# Shaping a nanobody against an archaeal UPF0033 protein

The target is a UPF0033 domain-containing protein from Archaea.

Target sequence: MRADIVVDARYKSCPGPLIMLFETVKGATSRAFIELLATDPDAVSDVKEWVEAVGHEFLRVDVESDVYAIYVKIR

Starting nanobody, numbered sequentially: QLQLVESGGGLVQAGGSMRLSCAASGFSRFNFVGWHRQAPGKQRELVAKIFKTYTEYDDSVKGRFTISRDNTKNTVYLQMNSLKVEDTAVYYCAATNPPDPDEFDYWGQGTQVTVSS

The predicted pose of the binder on its target:
């Protein structure tokens, strides 16, 4: 997938990846497609739950070499 | 209904310990919850905050205070050890409004902590 914004949160422990995503979403335009890179597995569930709670779209997660590529779309 | 209710304050001698409790109802797990304090004539300052297992402390209380959370009771605690006279203040429980991790929008009424020498 090609994303409009890539957020590199690799090697950050929770809540770091979620905070970085929050800051990105705060400045993003409607319909932005975001790729969040994380290595903390707790980030996947935190991002999914937060994104859905605030009304954005969780698309999927790809995993390669212990890196989670988390895809989110801003509504 | 969003509510923050503090308890546990009072009078304590220097070197003593005290535990404050904050019952936080109606909030999600994505709120940061924190303790702030305001000493007479001073501005309100963050003492500690917690999000899941993440904790953050003001330098003046590191090693003496511990913030913790009991999710089964929706309660956040501040354990204060080795108390000093300068810890005397009104202590406020506060919570952020998701998705903001830093701006505390919800406040309790406060509880007085007085440390005598």
């Amino acid at each position: 997938m090609r994303a409009d914004i890539v957020v590199d949160a690799r090697y950050k422990s929770c809540p770091g990846p979620l905070i970085m995503l929050f800051e990105t979403v705060k400045g993003a335009t409607s319909r932005a497609f975001i790729e969040l890179l994380a290595t903390d597995p707790d980030a996947v569930s935190d991002v999914k739950e937060w994104v859905e709670a605030v009304g954005h779209e969780f698309l999927r997660v790809d995993v390669e070499s212990d890196v989670y590529a988390i895809y989110v779309k801003i509504r | 209904q969003l509510q923050l209710v503090e308890s546990g304050g009072g009078l304590v001698q220097a070197g003593g310990s005290m535990r404050l409790s904050c019952a936080a109802s109606g909030f999600s797990r994505f709120n940061f919850v924190g303790w702030h304090r305001q000493a007479p004539g001073k501005q309100r300052e963050l003492v500690a905050k917690i999000f899941k297992t993440y904790t953050e402390y003001d330098d003046s209380v590191k090693g003496r205070f511990t913030i913790s959370r009991d999710n089964t009771k929706n309660t956040v605690y501040l354990q204060m050890n080795s108390l000093k006279v300068e810890d005397t203040a009104v202590y406020y429980c506060a919570a952020t409004n998701p998705p903001d991790p830093d701006e505390f929008d919800y406040w309790g009424q406060g509880t007085q902590v007085t440390v005598s020498s």

All structures and effects on binding here come from a computer model's assessment of the interface, not from measurement.

## The binder's loops and the target's helices

What does Pro99→Ala do in the binder's CDR3, when the starting design has no reliable placement on the target?

Predicted binding is improved, and this variant becomes the parent, the design on which the next step builds. Ala99 rests against target Val54. Removing a rigid proline may let the loop settle there.

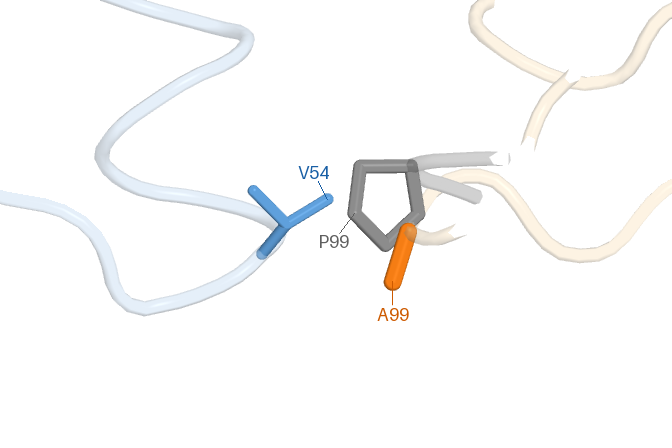
Pro99→Ala by target Val54, with the old binder laid onto the new pose (old side chain gray, new orange, target residues blue). Throughout, dashed lines are the polar contacts of just the one model drawn; the text counts only contacts that most of the models share.

What about Phe51→Leu/Pro98→Leu/Asp102→Tyr, where Phe51 in CDR2 covers target Pro15, Leu18, Ile19 and Phe22, Pro98's backbone hydrogen-bonds to target Trp50, and Asp102 pairs with target Lys26?

The variant is predicted to bind better, and all three mutations are kept. Leu51 retains target Ile19 and Phe22, Leu98 keeps the backbone bond and adds target Ala53 and Val54, and Tyr102 lies across target Phe22, Glu23 and Lys26. Broader packing may outweigh the lost salt bridge.

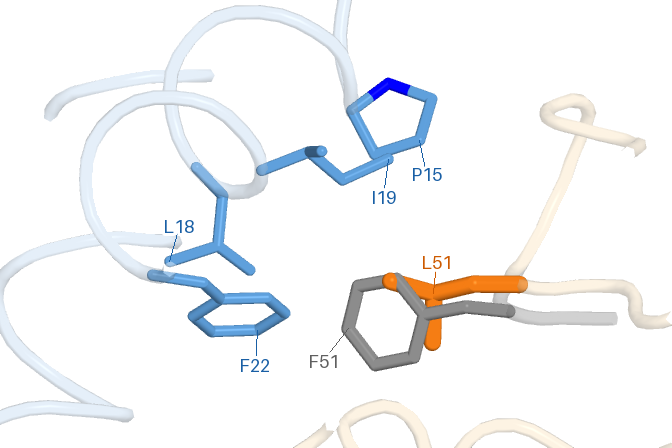
Phe51→Leu beside target Pro15, Leu18, Ile19 and Phe22.

In CDR1, Arg29 forms salt bridges with target Asp46 and Glu49, while CDR3's Pro101 and Tyr102 share target Phe22. How does Arg29→Ser/Pro101→Phe/Tyr102→Asp fare?

Predicted binding is sharply reduced, and the parent stays. The model finds no convincing placement, perhaps because both the salt bridges and the tyrosine's packing are removed.

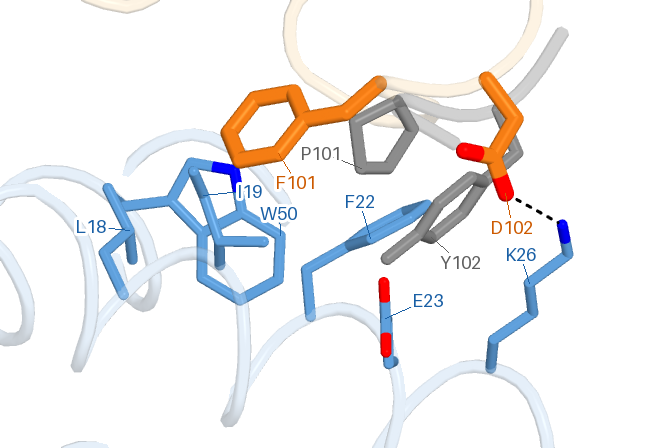
Pro101→Phe/Tyr102→Asp near target Phe22, Glu23, Lys26 and Trp50.

What follows from Phe30→Thr alone, replacing a CDR1 ring that touches target Leu18, Asp46, Glu49 and Trp50?

The design is predicted to bind far worse and cannot be placed reliably. Small, polar threonine probably cannot fill the space between these helical residues.

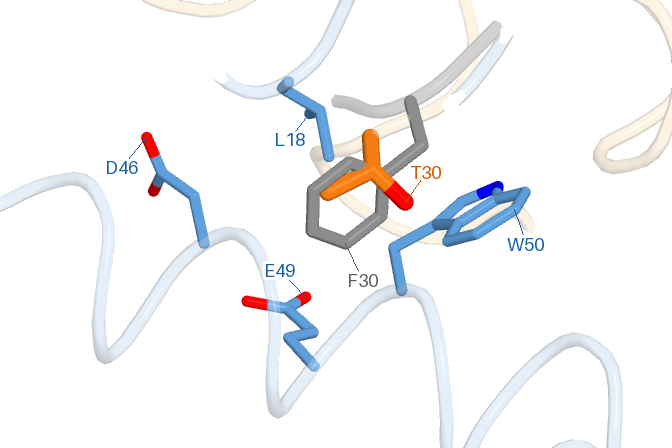
Phe30→Thr among target Leu18, Asp46, Glu49 and Trp50.

Binder Phe32 and Leu51 both meet target Ile19 and Phe22, and Leu98 leans on target Ala53 and Val54. What does Phe32→Tyr/Leu51→Asp/Leu98→Tyr bring?

Predicted binding falls steeply, leaving no dependable pose. A charge beside hydrophobic residues is a plausible cause, though either tyrosine could also crowd the interface.

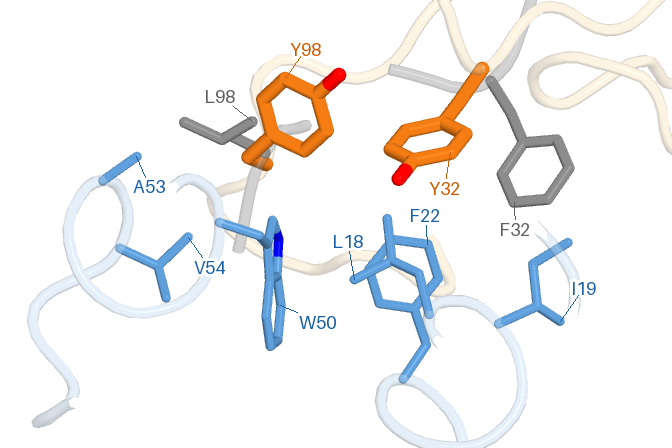
Phe32→Tyr/Leu98→Tyr laid onto the parent's pose, near target Ile19, Phe22, Trp50 and Val54.

## Around target Phe22 and Pro15

How does Leu51→Met/Pro101→Tyr/Tyr102→Asn turn out, changing three residues that all contact target Phe22?

It is predicted to bind much worse. With its placement uncertain, there are no contacts to show which mutation is responsible.

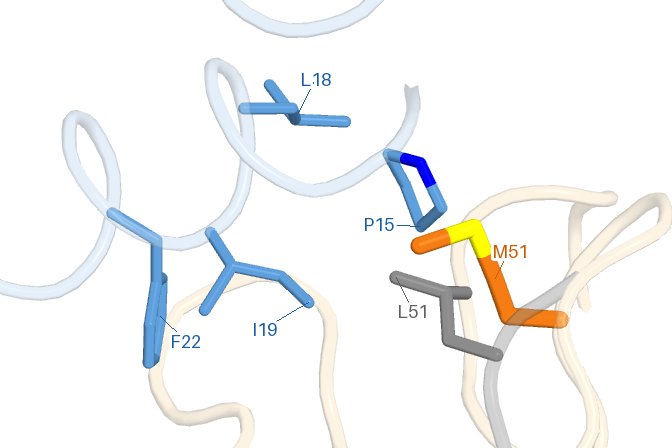
Leu51→Met beside target Pro15, Leu18, Ile19 and Phe22.

And Pro101→Phe/Tyr102→Asn, at two of those same contacts with target Phe22?

Predicted binding is improved, making this the parent. Phe101 spans target Leu18, Ile19, Phe22 and Trp50, while Asn102 only grazes the surface and Leu51 shifts to target Pro15. The new ring probably helps by covering a hydrophobic patch, although it did not rescue the earlier variant carrying Ser29 and Asp102.

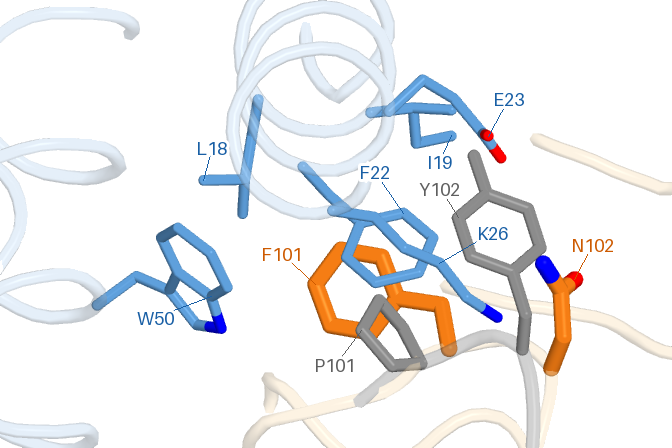
Pro101→Phe/Tyr102→Asn with target Leu18, Ile19, Phe22, Glu23, Lys26 and Trp50.

What happens with Arg29→Ser/Leu51→Phe/Ala99→Tyr, whose old residues respectively meet the target's Asp46 and Glu49, Pro15, and Val54?

Predicted binding is greatly reduced, and no clear pose emerges. Lost charge pairing and two bulkier side chains could each contribute.

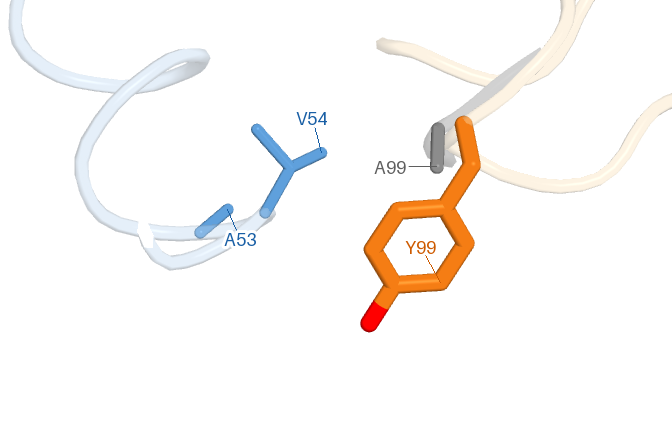
Ala99→Tyr by target Ala53 and Val54.

Binder Asn102 only brushes target Phe22, Glu23 and Lys26. Does Asn102→Tyr make a difference?

Predicted binding is essentially unchanged, so the parent keeps asparagine. Tyr102 lies against target Phe22 and Lys26 and hydrogen-bonds to Glu23, but these extra contacts bring no evident gain.

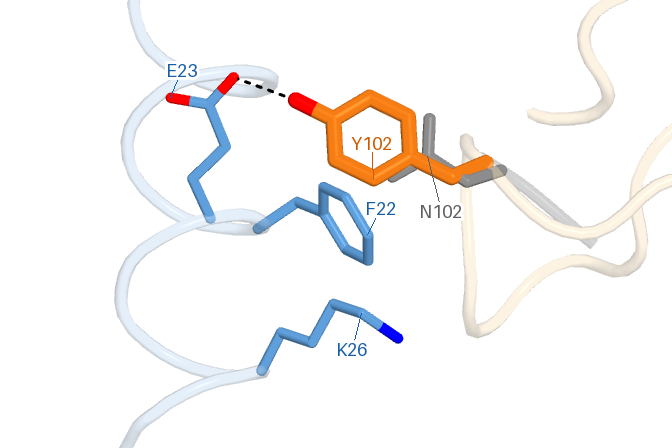
Asn102→Tyr facing target Phe22, Glu23 and Lys26.

What of Arg29→Ser/Leu51→Phe/Thr53→Ser, with Arg29 on the target's acidic pair, Leu51 on its Pro15, and Thr53 skimming its Cys14 and Pro15?

This variant is predicted to bind far worse and has no trustworthy placement. It shares two mutations with an earlier loss, which casts suspicion on them without clearing Ser53.

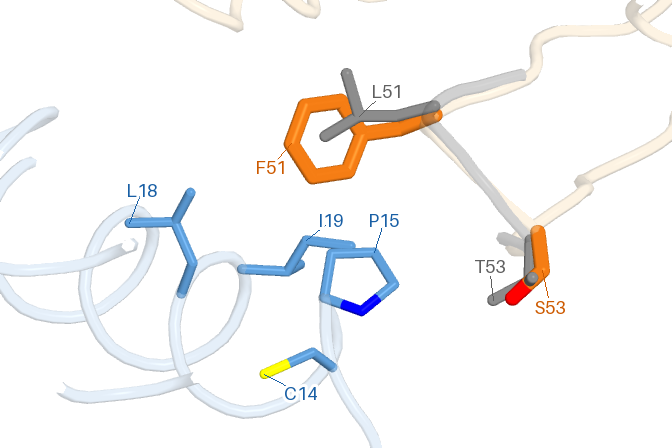
Leu51→Phe/Thr53→Ser laid onto the parent's pose, near target Cys14, Pro15, Leu18 and Ile19.

What does Leu51→Phe do by itself at the contact with target Pro15?

Predicted binding drops markedly. Phe51 reaches target Pro15 and Leu18, and binder Lys52 gains a salt bridge to target Asp46, but Ala99 leaves target Val54. The larger ring may shift the binder at CDR3's expense.

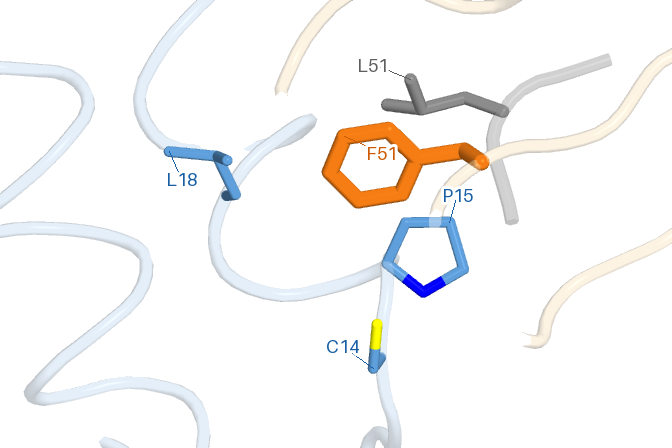
Leu51→Phe beside target Cys14, Pro15 and Leu18.

## CDR3 and its neighbouring loops

Binder Asn97 and Asp105 make no lasting target contact, and Asn102 makes very little. How does Asn97→Thr/Asn102→Tyr/Asp105→Ala compare?

It is predicted to bind better and becomes the parent. Tyr102 again meets target Phe22, Glu23 and Lys26, while Thr97 and Ala105 find no steady partner. Since Tyr102 alone was neutral, the gain seems to need at least one of the other mutations. The contacts do not explain how.

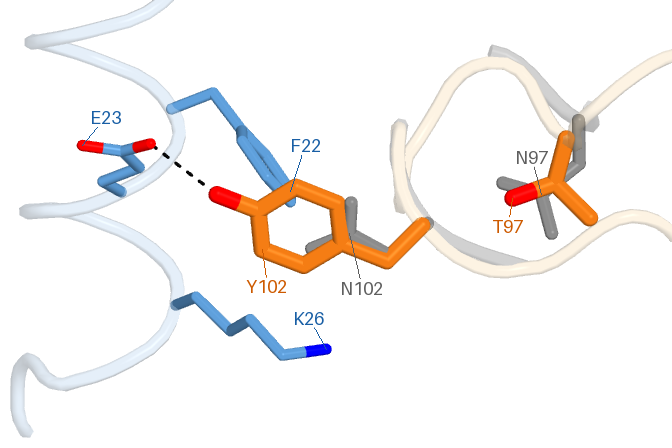
Asn97→Thr/Asn102→Tyr with target Phe22, Glu23 and Lys26.

What comes of Leu98→Ser/Asp100→Val, given Leu98's backbone bond to target Trp50 and Asp100's contacts with target Phe22 and Lys26?

Predicted binding is heavily reduced, with no settled pose. Valine cannot reproduce the salt bridge to target Lys26, and serine may alter the loop's shape.

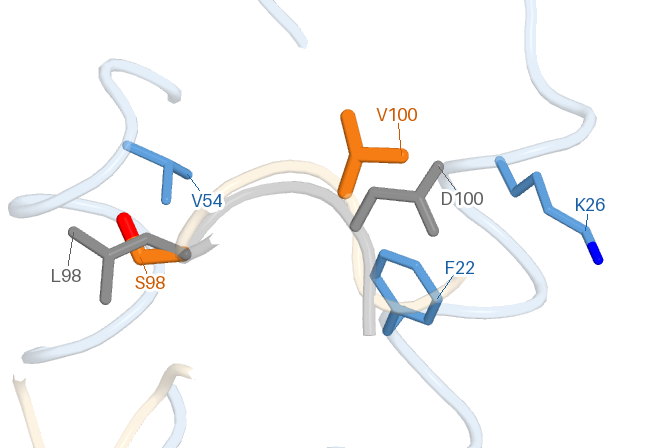
Leu98→Ser/Asp100→Val near target Phe22, Lys26 and Val54.

How about Phe30→Ile/Asp100→Tyr, replacing the ring among target Leu18, Asp46, Glu49 and Trp50 along with that same aspartate?

The design is predicted to bind much worse. Ile30 keeps those contacts except target Asp46, and Tyr100 touches target Phe22 and Lys26 without a salt bridge. Binder Tyr54 and Phe101 also lose target Ile19, so poorer fit and lost charge pairing may both matter.

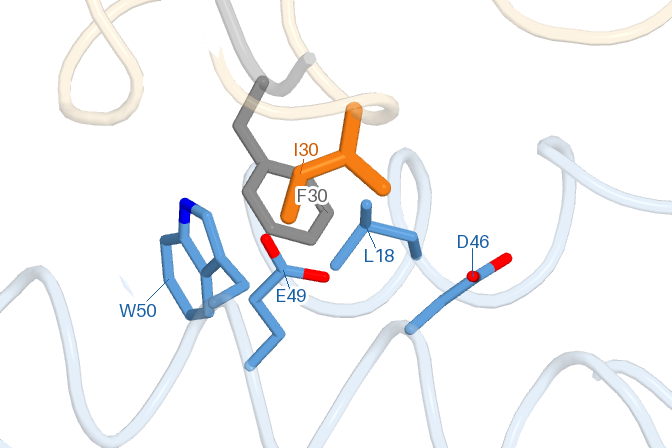
Phe30→Ile among target Leu18, Asp46, Glu49 and Trp50.

Binder Lys52 touches target Pro15 and pairs with Asp46, Phe101 covers the hydrophobic patch, and Tyr102 bonds to target Glu23. What does Lys52→Ile/Phe101→Pro/Tyr102→Asp do?

Predicted binding is reduced. Ile52 keeps only target Pro15, and Pro101 only target Phe22. Asp102 takes over target Lys26 from binder Asp100 but sits near target Glu23. Repulsion between those neighbouring acids probably adds to the cost of the lost contacts.

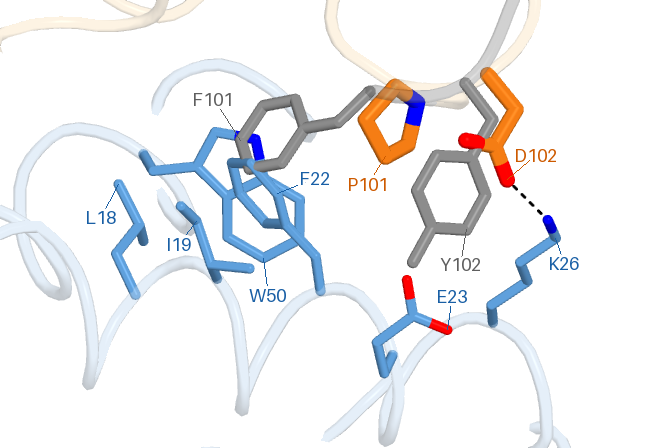
Phe101→Pro/Tyr102→Asp with target Leu18, Ile19, Phe22, Glu23, Lys26 and Trp50.

What is the effect of Tyr54→Lys/Ala99→Ser/Phe101→Asn, where Tyr54 rests on target Pro15 and Ile19, Ala99 on target Val54, and Phe101 on the hydrophobic patch?

This step brings a large loss in predicted binding, and the model cannot place the binder with confidence. Polar side chains likely suit these nonpolar surfaces poorly.

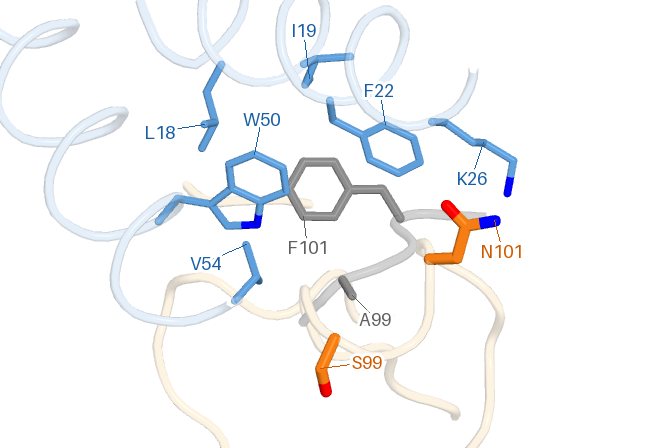
Ala99→Ser/Phe101→Asn laid onto the parent's pose, near target Leu18, Ile19, Phe22, Trp50 and Val54.

And Phe32→Tyr/Tyr54→Phe/Phe101→Leu, at three rings around target Ile19, which Phe32 scarcely reaches?

The variant is predicted to bind far worse. Tyr32 remains marginal, Phe54 keeps only target Pro15, and Leu101 only target Phe22. Binder Thr53 also loses its hydrogen bond to the backbone of target Cys14. Thinner hydrophobic coverage is a likely cause, though no mutation is isolated.

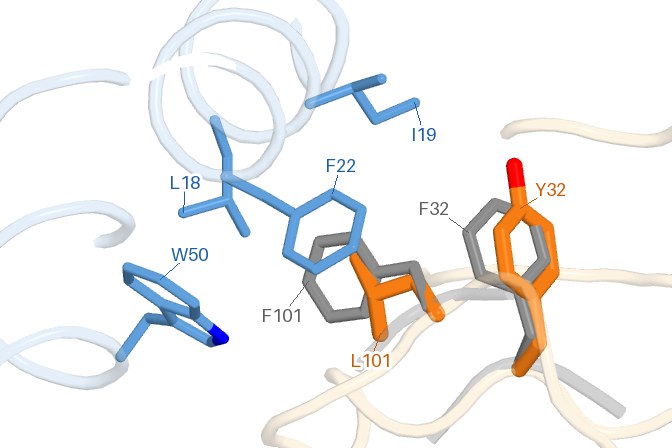
Phe32→Tyr/Phe101→Leu near target Leu18, Ile19, Phe22 and Trp50.

## The whole interface

The best design carries Phe51→Leu/Asn97→Thr/Pro98→Leu/Pro99→Ala/Pro101→Phe/Asp102→Tyr/Asp105→Ala. It is predicted to bind far better than the start, with moderate confidence in the modelled interface.

Final sequence: QLQLVESGGGLVQAGGSMRLSCAASGFSRFNFVGWHRQAPGKQRELVAKILKTYTEYDDSVKGRFTISRDNTKNTVYLQMNSLKVEDTAVYYCAATTLADFYEFAYWGQGTQVTVSS

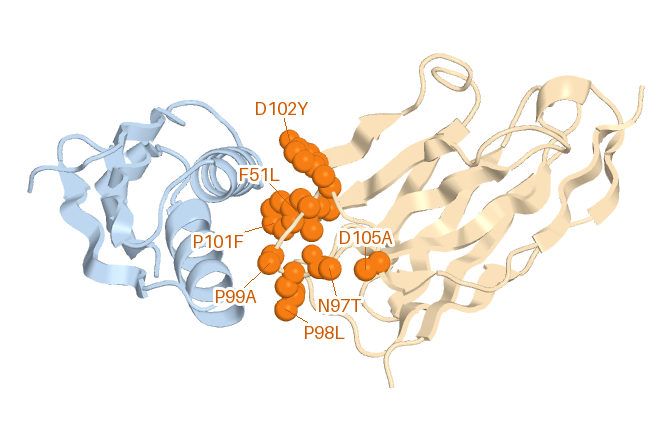
The final complex, with the target pale blue, the binder pale orange and side chains that differ from the start as orange spheres.

What does this target want from a binder?

The predictions favor phenylalanines at binder positions 30 and 101, together covering target Leu18, Ile19, Phe22 and Trp50. Matching charges surround them: Arg29 and Lys52 face the target's acids, and Asp100 faces its Lys26, though none was changed alone. Thr53 and Tyr54 meet the target's Cys14–Pro15 loop, and Leu98's backbone bonds to its Trp50. Tyr102 fits beside target Glu23 but adds little by itself.

Single mutations favor alanine over proline at binder position 99 and leucine over phenylalanine at 51. The predictions argue against shrinking the two central rings and, less directly, against removing those charges, putting polar groups on the hydrophobic patch, or placing an acid beside target Glu23.